# A minibinder at the strand edge of a *Hortaea werneckii* protein tyrosine phosphatase

Target phosphatase: MIREDDEPNVNLLQHFERTNDFIEEGLRGGKEGGGGVFVHCAMGKSRSATVCCAYLMWKYNLPPQEALRWVCEGRAVCSPNPGFMEQLGVWRRILDAEDHSSKEGIYRDWEANRFKGEYWEWEKKREKRAKL

Starting binder, 78 residues: MSESELFPSNASEMREEVVRLFREVGIDLSKEKEFPLIMISSDGDISSINGDSVEVSPEAAKRLVERLRRIGVRILDV

Structure prediction before any mutation:
Amino acid sequence: MIREDDEPNVNLLQHFERTNDFIEEGLRGGKEGGGGVFVHCAMGKSRSATVCCAYLMWKYNLPPQEALRWVCEGRAVCSPNPGFMEQLGVWRRILDAEDHSSKEGIYRDWEANRFKGEYWEWEKKREKRAKL
Amino acid sequence: MSESELFPSNASEMREEVVRLFREVGIDLSKEKEFPLIMISSDGDISSINGDSVEVSPEAAKRLVERLRRIGVRILDV
Repeated sequence: MIREDDEPNVNLLQHFERTNDFIEEGLRGGKEGGGGVFVHCAMGKSRSATVCCAYLMWKYNLPPQEALRWVCEGRAVCSPNPGFMEQLGVWRRILDAEDHSSKEGIYRDWEANRFKGEYWEWEKKREKRAKL
Repeated sequence: MSESELFPSNASEMREEVVRLFREVGIDLSKEKEFPLIMISSDGDISSINGDSVEVSPEAAKRLVERLRRIGVRILDV
């Protein structure tokens, strides 16, 4: 059982290229690809929504909030947690970078300096960022 | 007759089985030109990015995932 207050600290960002490739390969396969692509989230909806947002951001060149609207259609229960929302922001920066070296640098800087805390500390960070 | 003895042998049969499985939970995939990206939550939320969503029991969602794995569709576990 995964503790809810540790979930914002899970690093999904490291996997977005791999999960995007998985999804794109399955969707490009169509009828020949064996029936579609299914994203299964063992606990809640936050991880699957985040992974799907990362795919839509890449595929359709969307900002995180637009991808989230597509995925959740206003349903708050599937919204990514604050840690995953931060990672989607970093993903947008990676996608917008001009070359592989810059993309890799953005990821490494985030990974080395990433915040890890309890859920209430994440909410505190969210409130401070909203004021800026 | 056990479903384990009736594995789909090609992409067309797999698509038919997927459509059948999703009808049992209230999602009609037969009208799609291409299968959409579908999220399945263990808490029972099943949704298509470009289509319908439904809520089922956690037990029904678990059974759906197990049946999908058995027929060999592409499942990304997150």

The site centred on the target's strand from Val37 to Cys41. The binder's first strand and its C-terminal segment both formed backbone hydrogen bonds to it, while their hydrophobic side chains reached the neighbouring target helices. Beyond the strand, target Lys45 and Arg75 formed a basic patch. All structures and outcomes here were computed, and none was measured.

## The paired strands and the basic patch

The first mutant changed Asp45 to Glu, Arg69 to Val and Leu76 to Ile. Asp45 had touched target Lys45 and formed a salt bridge with Arg75, Arg69 had grazed target His40, and Leu76 had nestled among target Thr19, Phe22, Ile23 and Val39. Against the target, these mutations made for a far worse predicted binder. No reliable placement emerged, so the cause remained open.

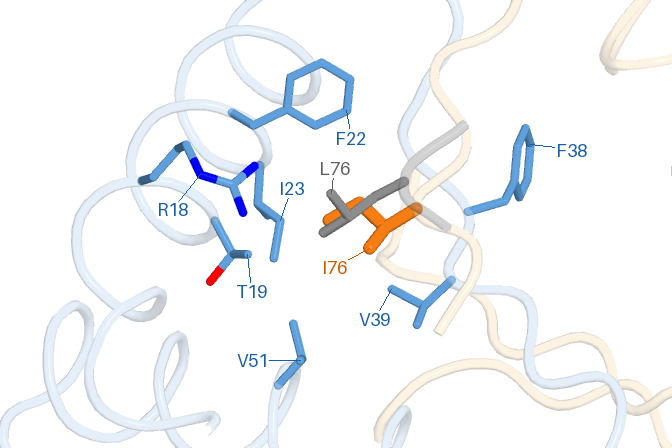
Leu76 to Ile, with the old side chain gray, the new one orange, and target residues including Thr19, Phe22 and Ile23 blue. In every panel, a dashed line is a polar contact in that particular model; the description keeps to bonds found in a majority of the models.

Asp45 to Asn, alone, neutralized the partner of target Arg75. The model estimated that this diminished binding. Asn45 still touched target Lys45, but the salt bridge was gone, as was a hydrogen bond from binder Arg74 to target Phe22. Since the amide nearly matches the acid in size, charge probably mattered.

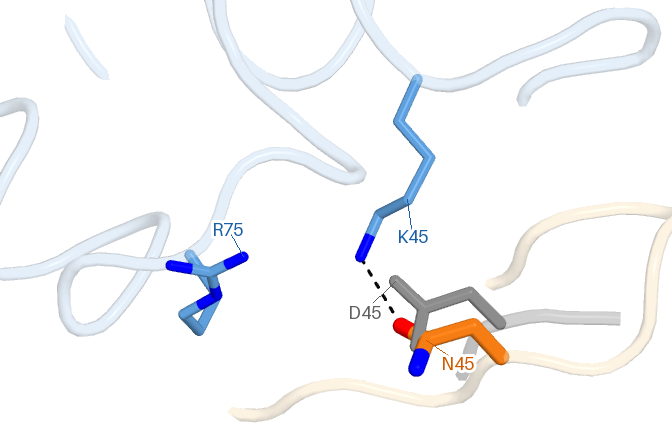
Asp45 to Asn, beside target Lys45 and Arg75.

Ser41 to Trp enlarged a first-strand residue that had rested against target Lys45. Owing to this mutation, the modelled complex weakened. Tryptophan additionally reached target Cys41, Ser48, Arg75 and Cys78, but binder Leu37, Met39 and Ile40 lost packing. Its bulk may have unseated the strand.

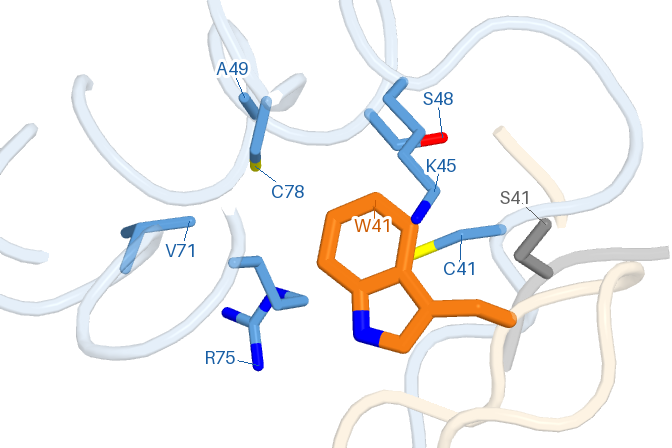
Ser41 to Trp, among target Cys41, Lys45, Ser48, Arg75 and Cys78.

Leu37 to Ala, Met39 to Ile and Val65 to Ile came together. Leu37 had met target Ile23, Val37 and Cys52; Met39, target Ser48, Cys52 and Val71; and Val65, target His40. This mutant was predicted to bind far more loosely and could not be placed with confidence. Shortening the strand's side chains plausibly left the hydrophobic surface underfilled.

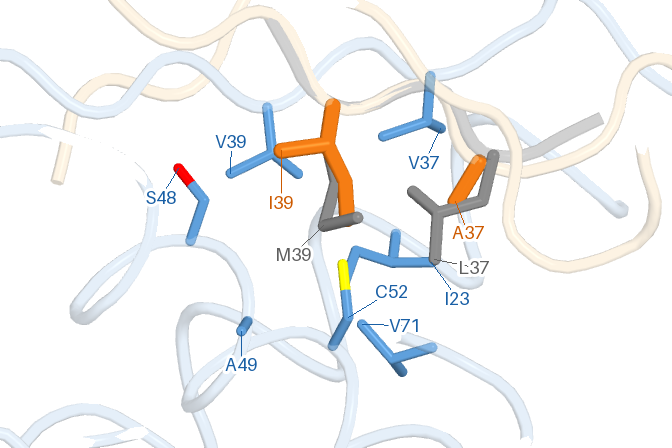
Met39 to Ile and Leu37 to Ala, near target Ile23, Cys52 and Val71.

The next mutant combined Arg15 to Lys, Asp43 to Phe and Val73 to Lys. Helical Arg15 had lacked a steady partner, while in the loops Asp43 had paired with target Lys45 and Val73 had touched target Phe38. The predicted outcome was a loss of affinity. The binder docked differently, with Phe43 against target Gly29 and Gly35 and neither new lysine engaged. Losing both a salt bridge and hydrophobic packing may have prompted the shift.

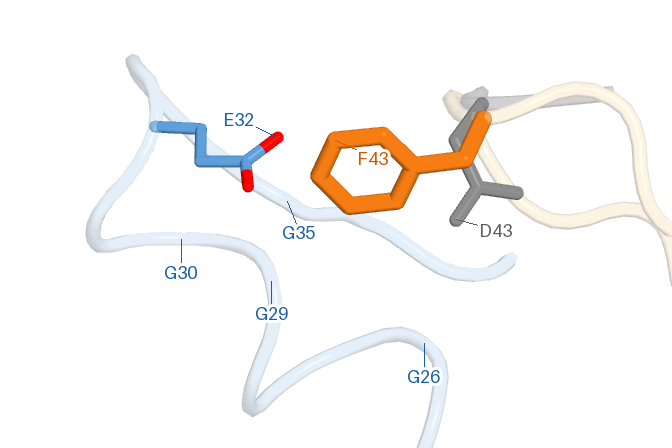
Asp43 to Phe, near target Gly29 and Gly35, with the old binder laid onto the new pose.

Met39 to Ser, Arg74 to Lys and Leu76 to Gln altered both sides of the pairing. Met39 and Leu76 had packed against the target helices, and Arg74 had contacted target Phe22, Glu25, Gly26 and Phe38. Computed binding was sharply down. No dependable structure resulted, though polar side chains probably suited the hydrophobic sites poorly.

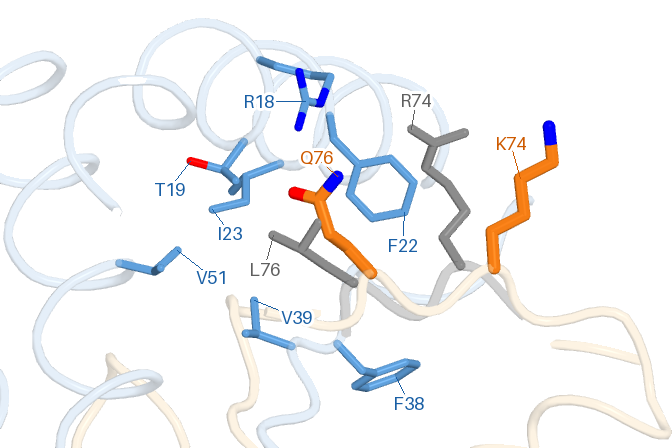
Leu76 to Gln and Arg74 to Lys, with target Thr19, Phe22, Ile23 and Phe38.

Leu37 to Ile and Ser41 to Asp changed the first strand where it had met target Ile23, Val37 and Cys52 at one end and Lys45 at the other. The pair made for a better predicted binder and replaced the starting design as the running best. Ile37 touched target Ile23, Leu27 and Tyr55. Asp41 lay against target Gly44 and Lys45, hydrogen-bonded to Ser48 and formed a salt bridge with Arg75, while binder Ile49 and Asn50 engaged target Trp70. A compact acid seemed well matched to the basic patch, although neither mutation was tested alone.

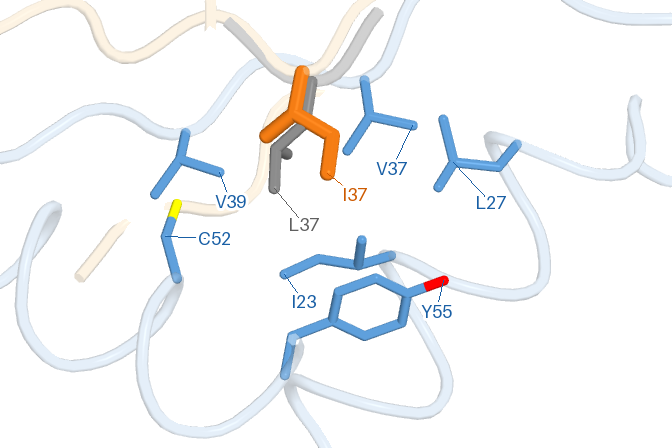
Leu37 to Ile, among target Ile23, Leu27 and Tyr55.

## The first strand and its flanking loops

Pro36 to Gly, Ile40 to Ala and Arg69 to Met followed. Pro36 had formed a backbone hydrogen bond with target Val37, as had Ile40 with target Val39 and Cys41, while Arg69 had skimmed target His40. The model estimated greatly diminished binding. Those bonds survived, but Met69 had no lasting contact and binder Phe35 left target Gly35 and Gly36. Glycine and alanine may have held the strand's shape less firmly.

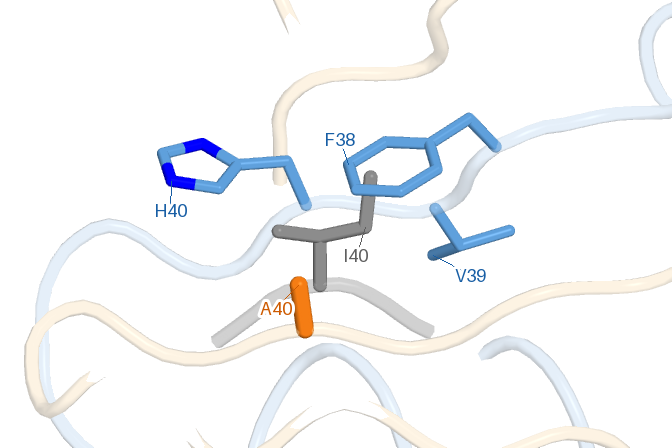
Ile40 to Ala, beside target Phe38, Val39 and His40.

Asp41 to Tyr and Asp43 to Val replaced acids that had paired with target Arg75 and Lys45, respectively. With these mutations, the modelled complex weakened greatly. Tyr41 touched target Cys41 and Lys45 and still hydrogen-bonded to Ser48, whereas Val43 found no steady partner. That hydrogen bond apparently could not compensate for the missing salt bridges.

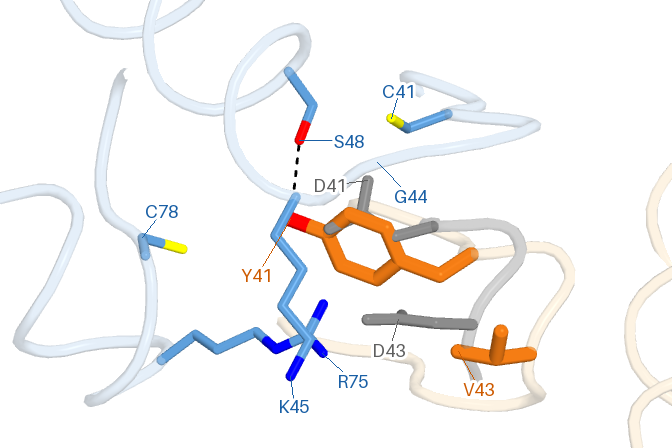
Asp41 to Tyr and Asp43 to Val, near target Lys45, Ser48 and Arg75.

Another mutant carried Phe35 to Glu, Ile37 to Val and Leu68 to Pro. Phe35 had covered target Gly35 and Gly36, Ile37 had met target Ile23, Leu27 and Tyr55, and Leu68 had brushed target Phe38. It was predicted to bind far more loosely. The binder moved, bringing its Glu35 to target Lys45 and Ser46 and its Val37 to target Phe38 and His40. Pro68 made no steady contact and may have disrupted the binder's third helix.

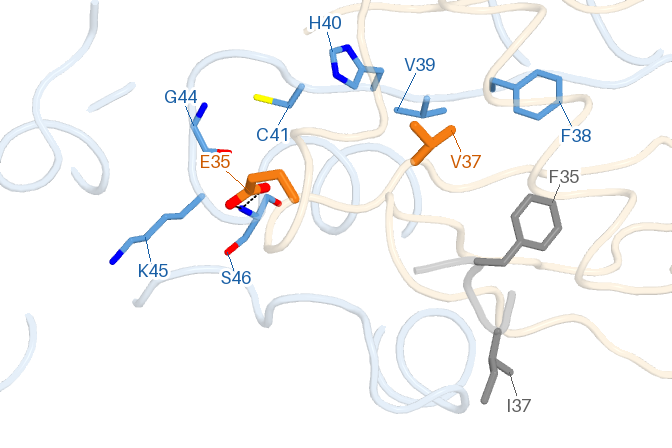
Phe35 to Glu and Ile37 to Val, near target Phe38, His40, Lys45 and Ser46, with the old binder laid onto the new pose.

Asp43 to Tyr, Ile49 to Val and Leu76 to Lys changed the residues facing, in turn, target Lys45, target Cys52 and Trp70, and the pocket around target Ile23. The prediction was a large loss of affinity. Tyr43 touched target Gly44, and Val49 met target Cys52 and Val71. Lys76 kept its backbone bonds but packed only against target Phe22. A lost salt bridge and a charge in a hydrophobic pocket were both likely costs.

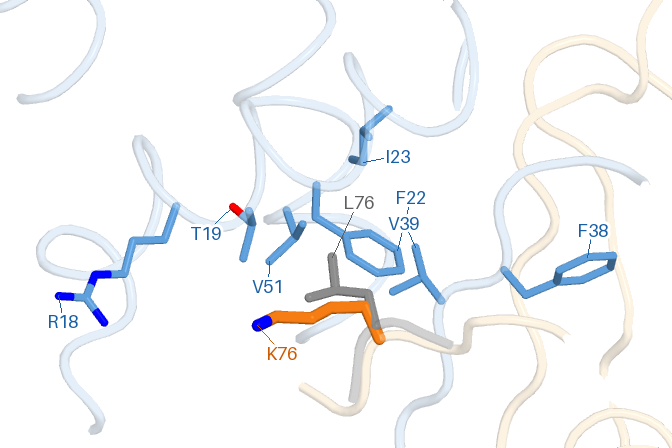
Leu76 to Lys, among target Thr19, Phe22, Ile23 and Val39.

## Around target Phe38 and His40

Ile75 to Val trimmed a fourth-strand residue that had leaned on target Phe38. Computed binding fell steeply. Val75 only grazed target Phe22 and His40, and binder Pro36 and Ser42 lost hydrogen bonds to the target backbone. In this setting, the extra methyl group may have helped seat the wider interface.

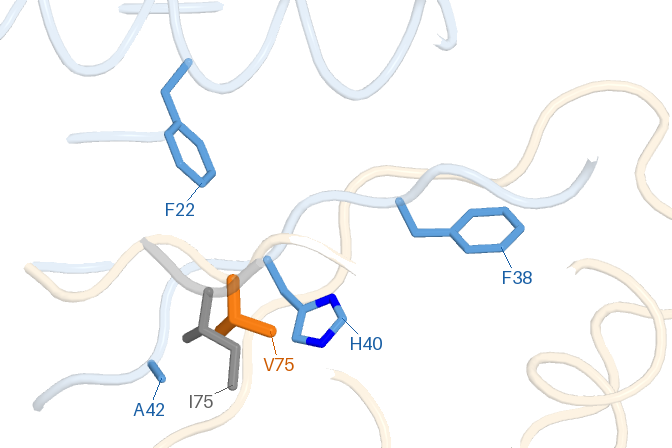
Ile75 to Val, beside target Phe22, Phe38 and His40.

Val65 to Ala shortened a third-helix side chain that had rested on target His40. It made for a far worse predicted binder. Alanine scarcely reached the histidine, and binder Val78 lost a hydrogen bond to target Arg47. Valine probably supplied support that the smaller residue could not.

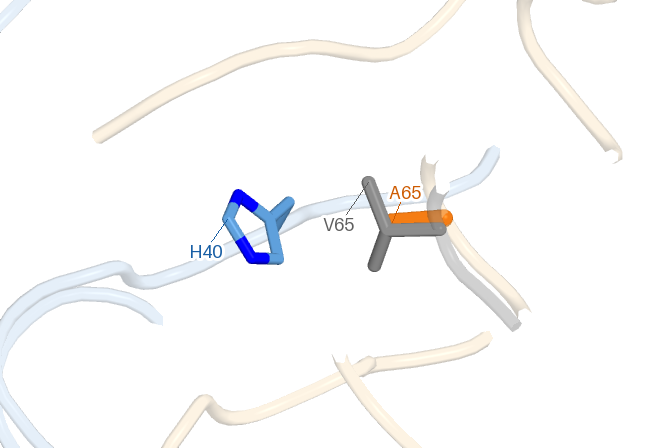
Val65 to Ala, beside target His40.

## The surface around target Ile23 and Leu27

Ile37 to Leu was combined with Gly51 to Asp and Arg74 to Lys. Ile37 had touched target Ile23, Leu27 and Tyr55, Gly51 had lacked a steady partner, and Arg74 had lain on target Phe22 while pairing with Glu25. The model estimated that binding diminished greatly. Leu37 met target Ile23 and Val37, and Asp51 made a backbone hydrogen bond to target Arg75. Lys74 still touched target Phe22 but lost the salt bridge, a possible cause that was never isolated.

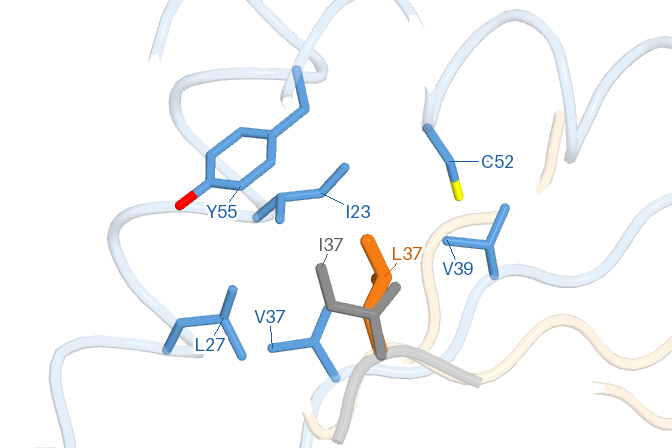
Ile37 to Leu, among target Ile23, Leu27, Val37 and Tyr55.

Ile37 to Tyr and Asp43 to Thr altered the same hydrophobic contact and a salt bridge to target Lys45. Owing to the pair, the modelled complex became far weaker. Tyr37 packed only against target Cys52, Thr43 hardly reached target Gly44 and Lys45, and binder Asp41 lost its bond to target Ser48. An oversized ring and a missing charge could both have contributed.

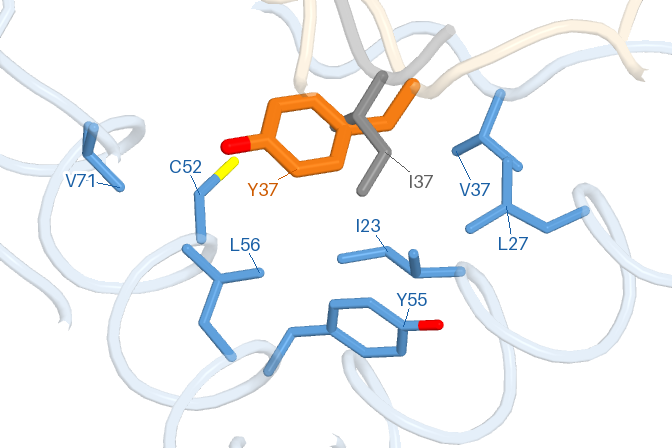
Ile37 to Tyr, near target Ile23, Leu27, Cys52 and Tyr55.

Phe35 to Pro changed the loop before the first strand, where the aromatic ring had lain over target Gly35 and Gly36. This mutant was predicted to bind more tightly and became the running best. Proline only brushed target Leu27, Gly30 and Gly36. Binder Leu68 regained packing with target Phe38, while Ser42 lost a hydrogen bond to target Cys41. These contacts did not clearly explain the gain; a stiffer loop may have prepared the strand for pairing.

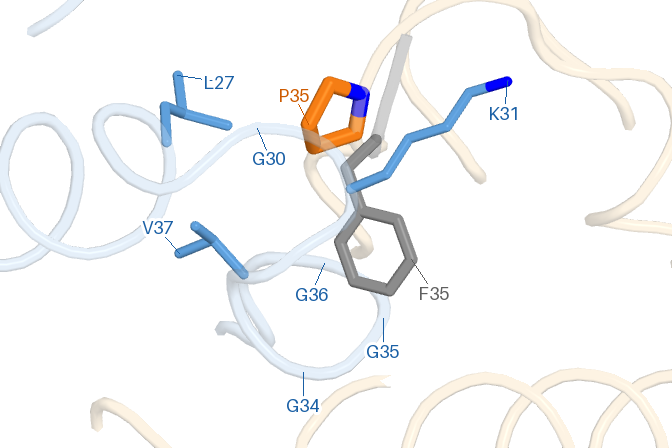
Phe35 to Pro, near target Leu27, Gly30, Gly35 and Gly36.

Ile37 to Leu, Ile38 to Val and Ile75 to Val were then made together. Ile37 had contacted target Ile23, Leu27 and Tyr55, and the other two had packed against target Phe38. The predicted outcome was a gain of affinity, and all three were kept. Leu37 added target Val37 and Cys52 to its predecessor's contacts, Val38 preserved its packing and backbone bonds, and Val75 touched the target only lightly. Binder Pro35 and Ile40 settled against target Leu27 and Phe38, respectively. Leu37 and Val75 had each appeared in much poorer mutants, so their effects probably depended on their surroundings, perhaps binder Pro35 or Val38.

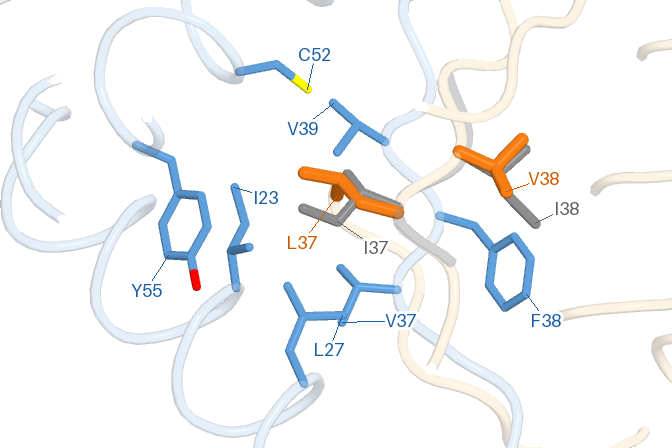
Ile37 to Leu and Ile38 to Val, with target Ile23, Leu27, Val37, Phe38, Cys52 and Tyr55.

## The whole interface

Best design overall: MSESELFPSNASEMREEVVRLFREVGIDLSKEKEPPLVMIDSDGDISSINGDSVEVSPEAAKRLVERLRRIGVRVLDV

This design carried Phe35 to Pro, Ile38 to Val, Ser41 to Asp and Ile75 to Val, with position 37 back at leucine. It was predicted to be a far better binder than the starting design.

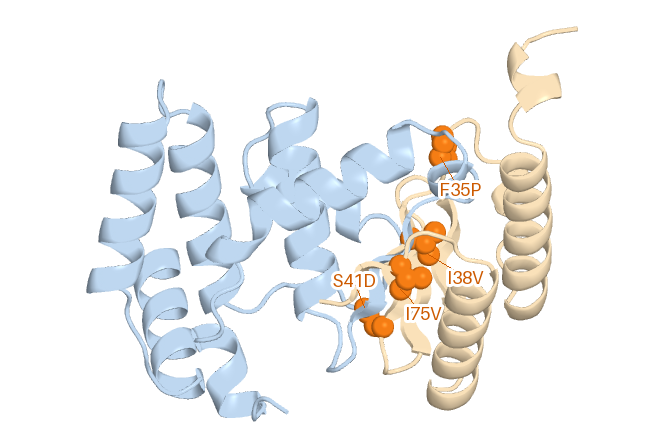
The final complex, with the target pale blue, the binder pale orange and the side chains that differ from the start as orange spheres.

The predictions favored a binder that paired with the target strand through the backbones of positions 36, 38, 40, 74, 76 and 78. Around that pairing, they favored aliphatic side chains: binder Leu37, Met39 and Leu76 against the target helices, and Val65 against target His40. At the basic patch they favored aspartates at binder positions 41, 43 and 45. The best design also kept Arg74 opposite target Glu25 and entered its first strand through prolines at 35 and 36.

The predictions disfavored aromatic residues at binder position 41, a neutral amide at 45 and alanine at 65. On the weaker evidence of combined mutations, they also disfavored removing the acid at 43, placing polar residues at 39 or 76, and making position 37 very small or aromatic. Valine at 75 was costly alone and accommodated only alongside other changes, so even a conservative mutation had to be judged in its setting.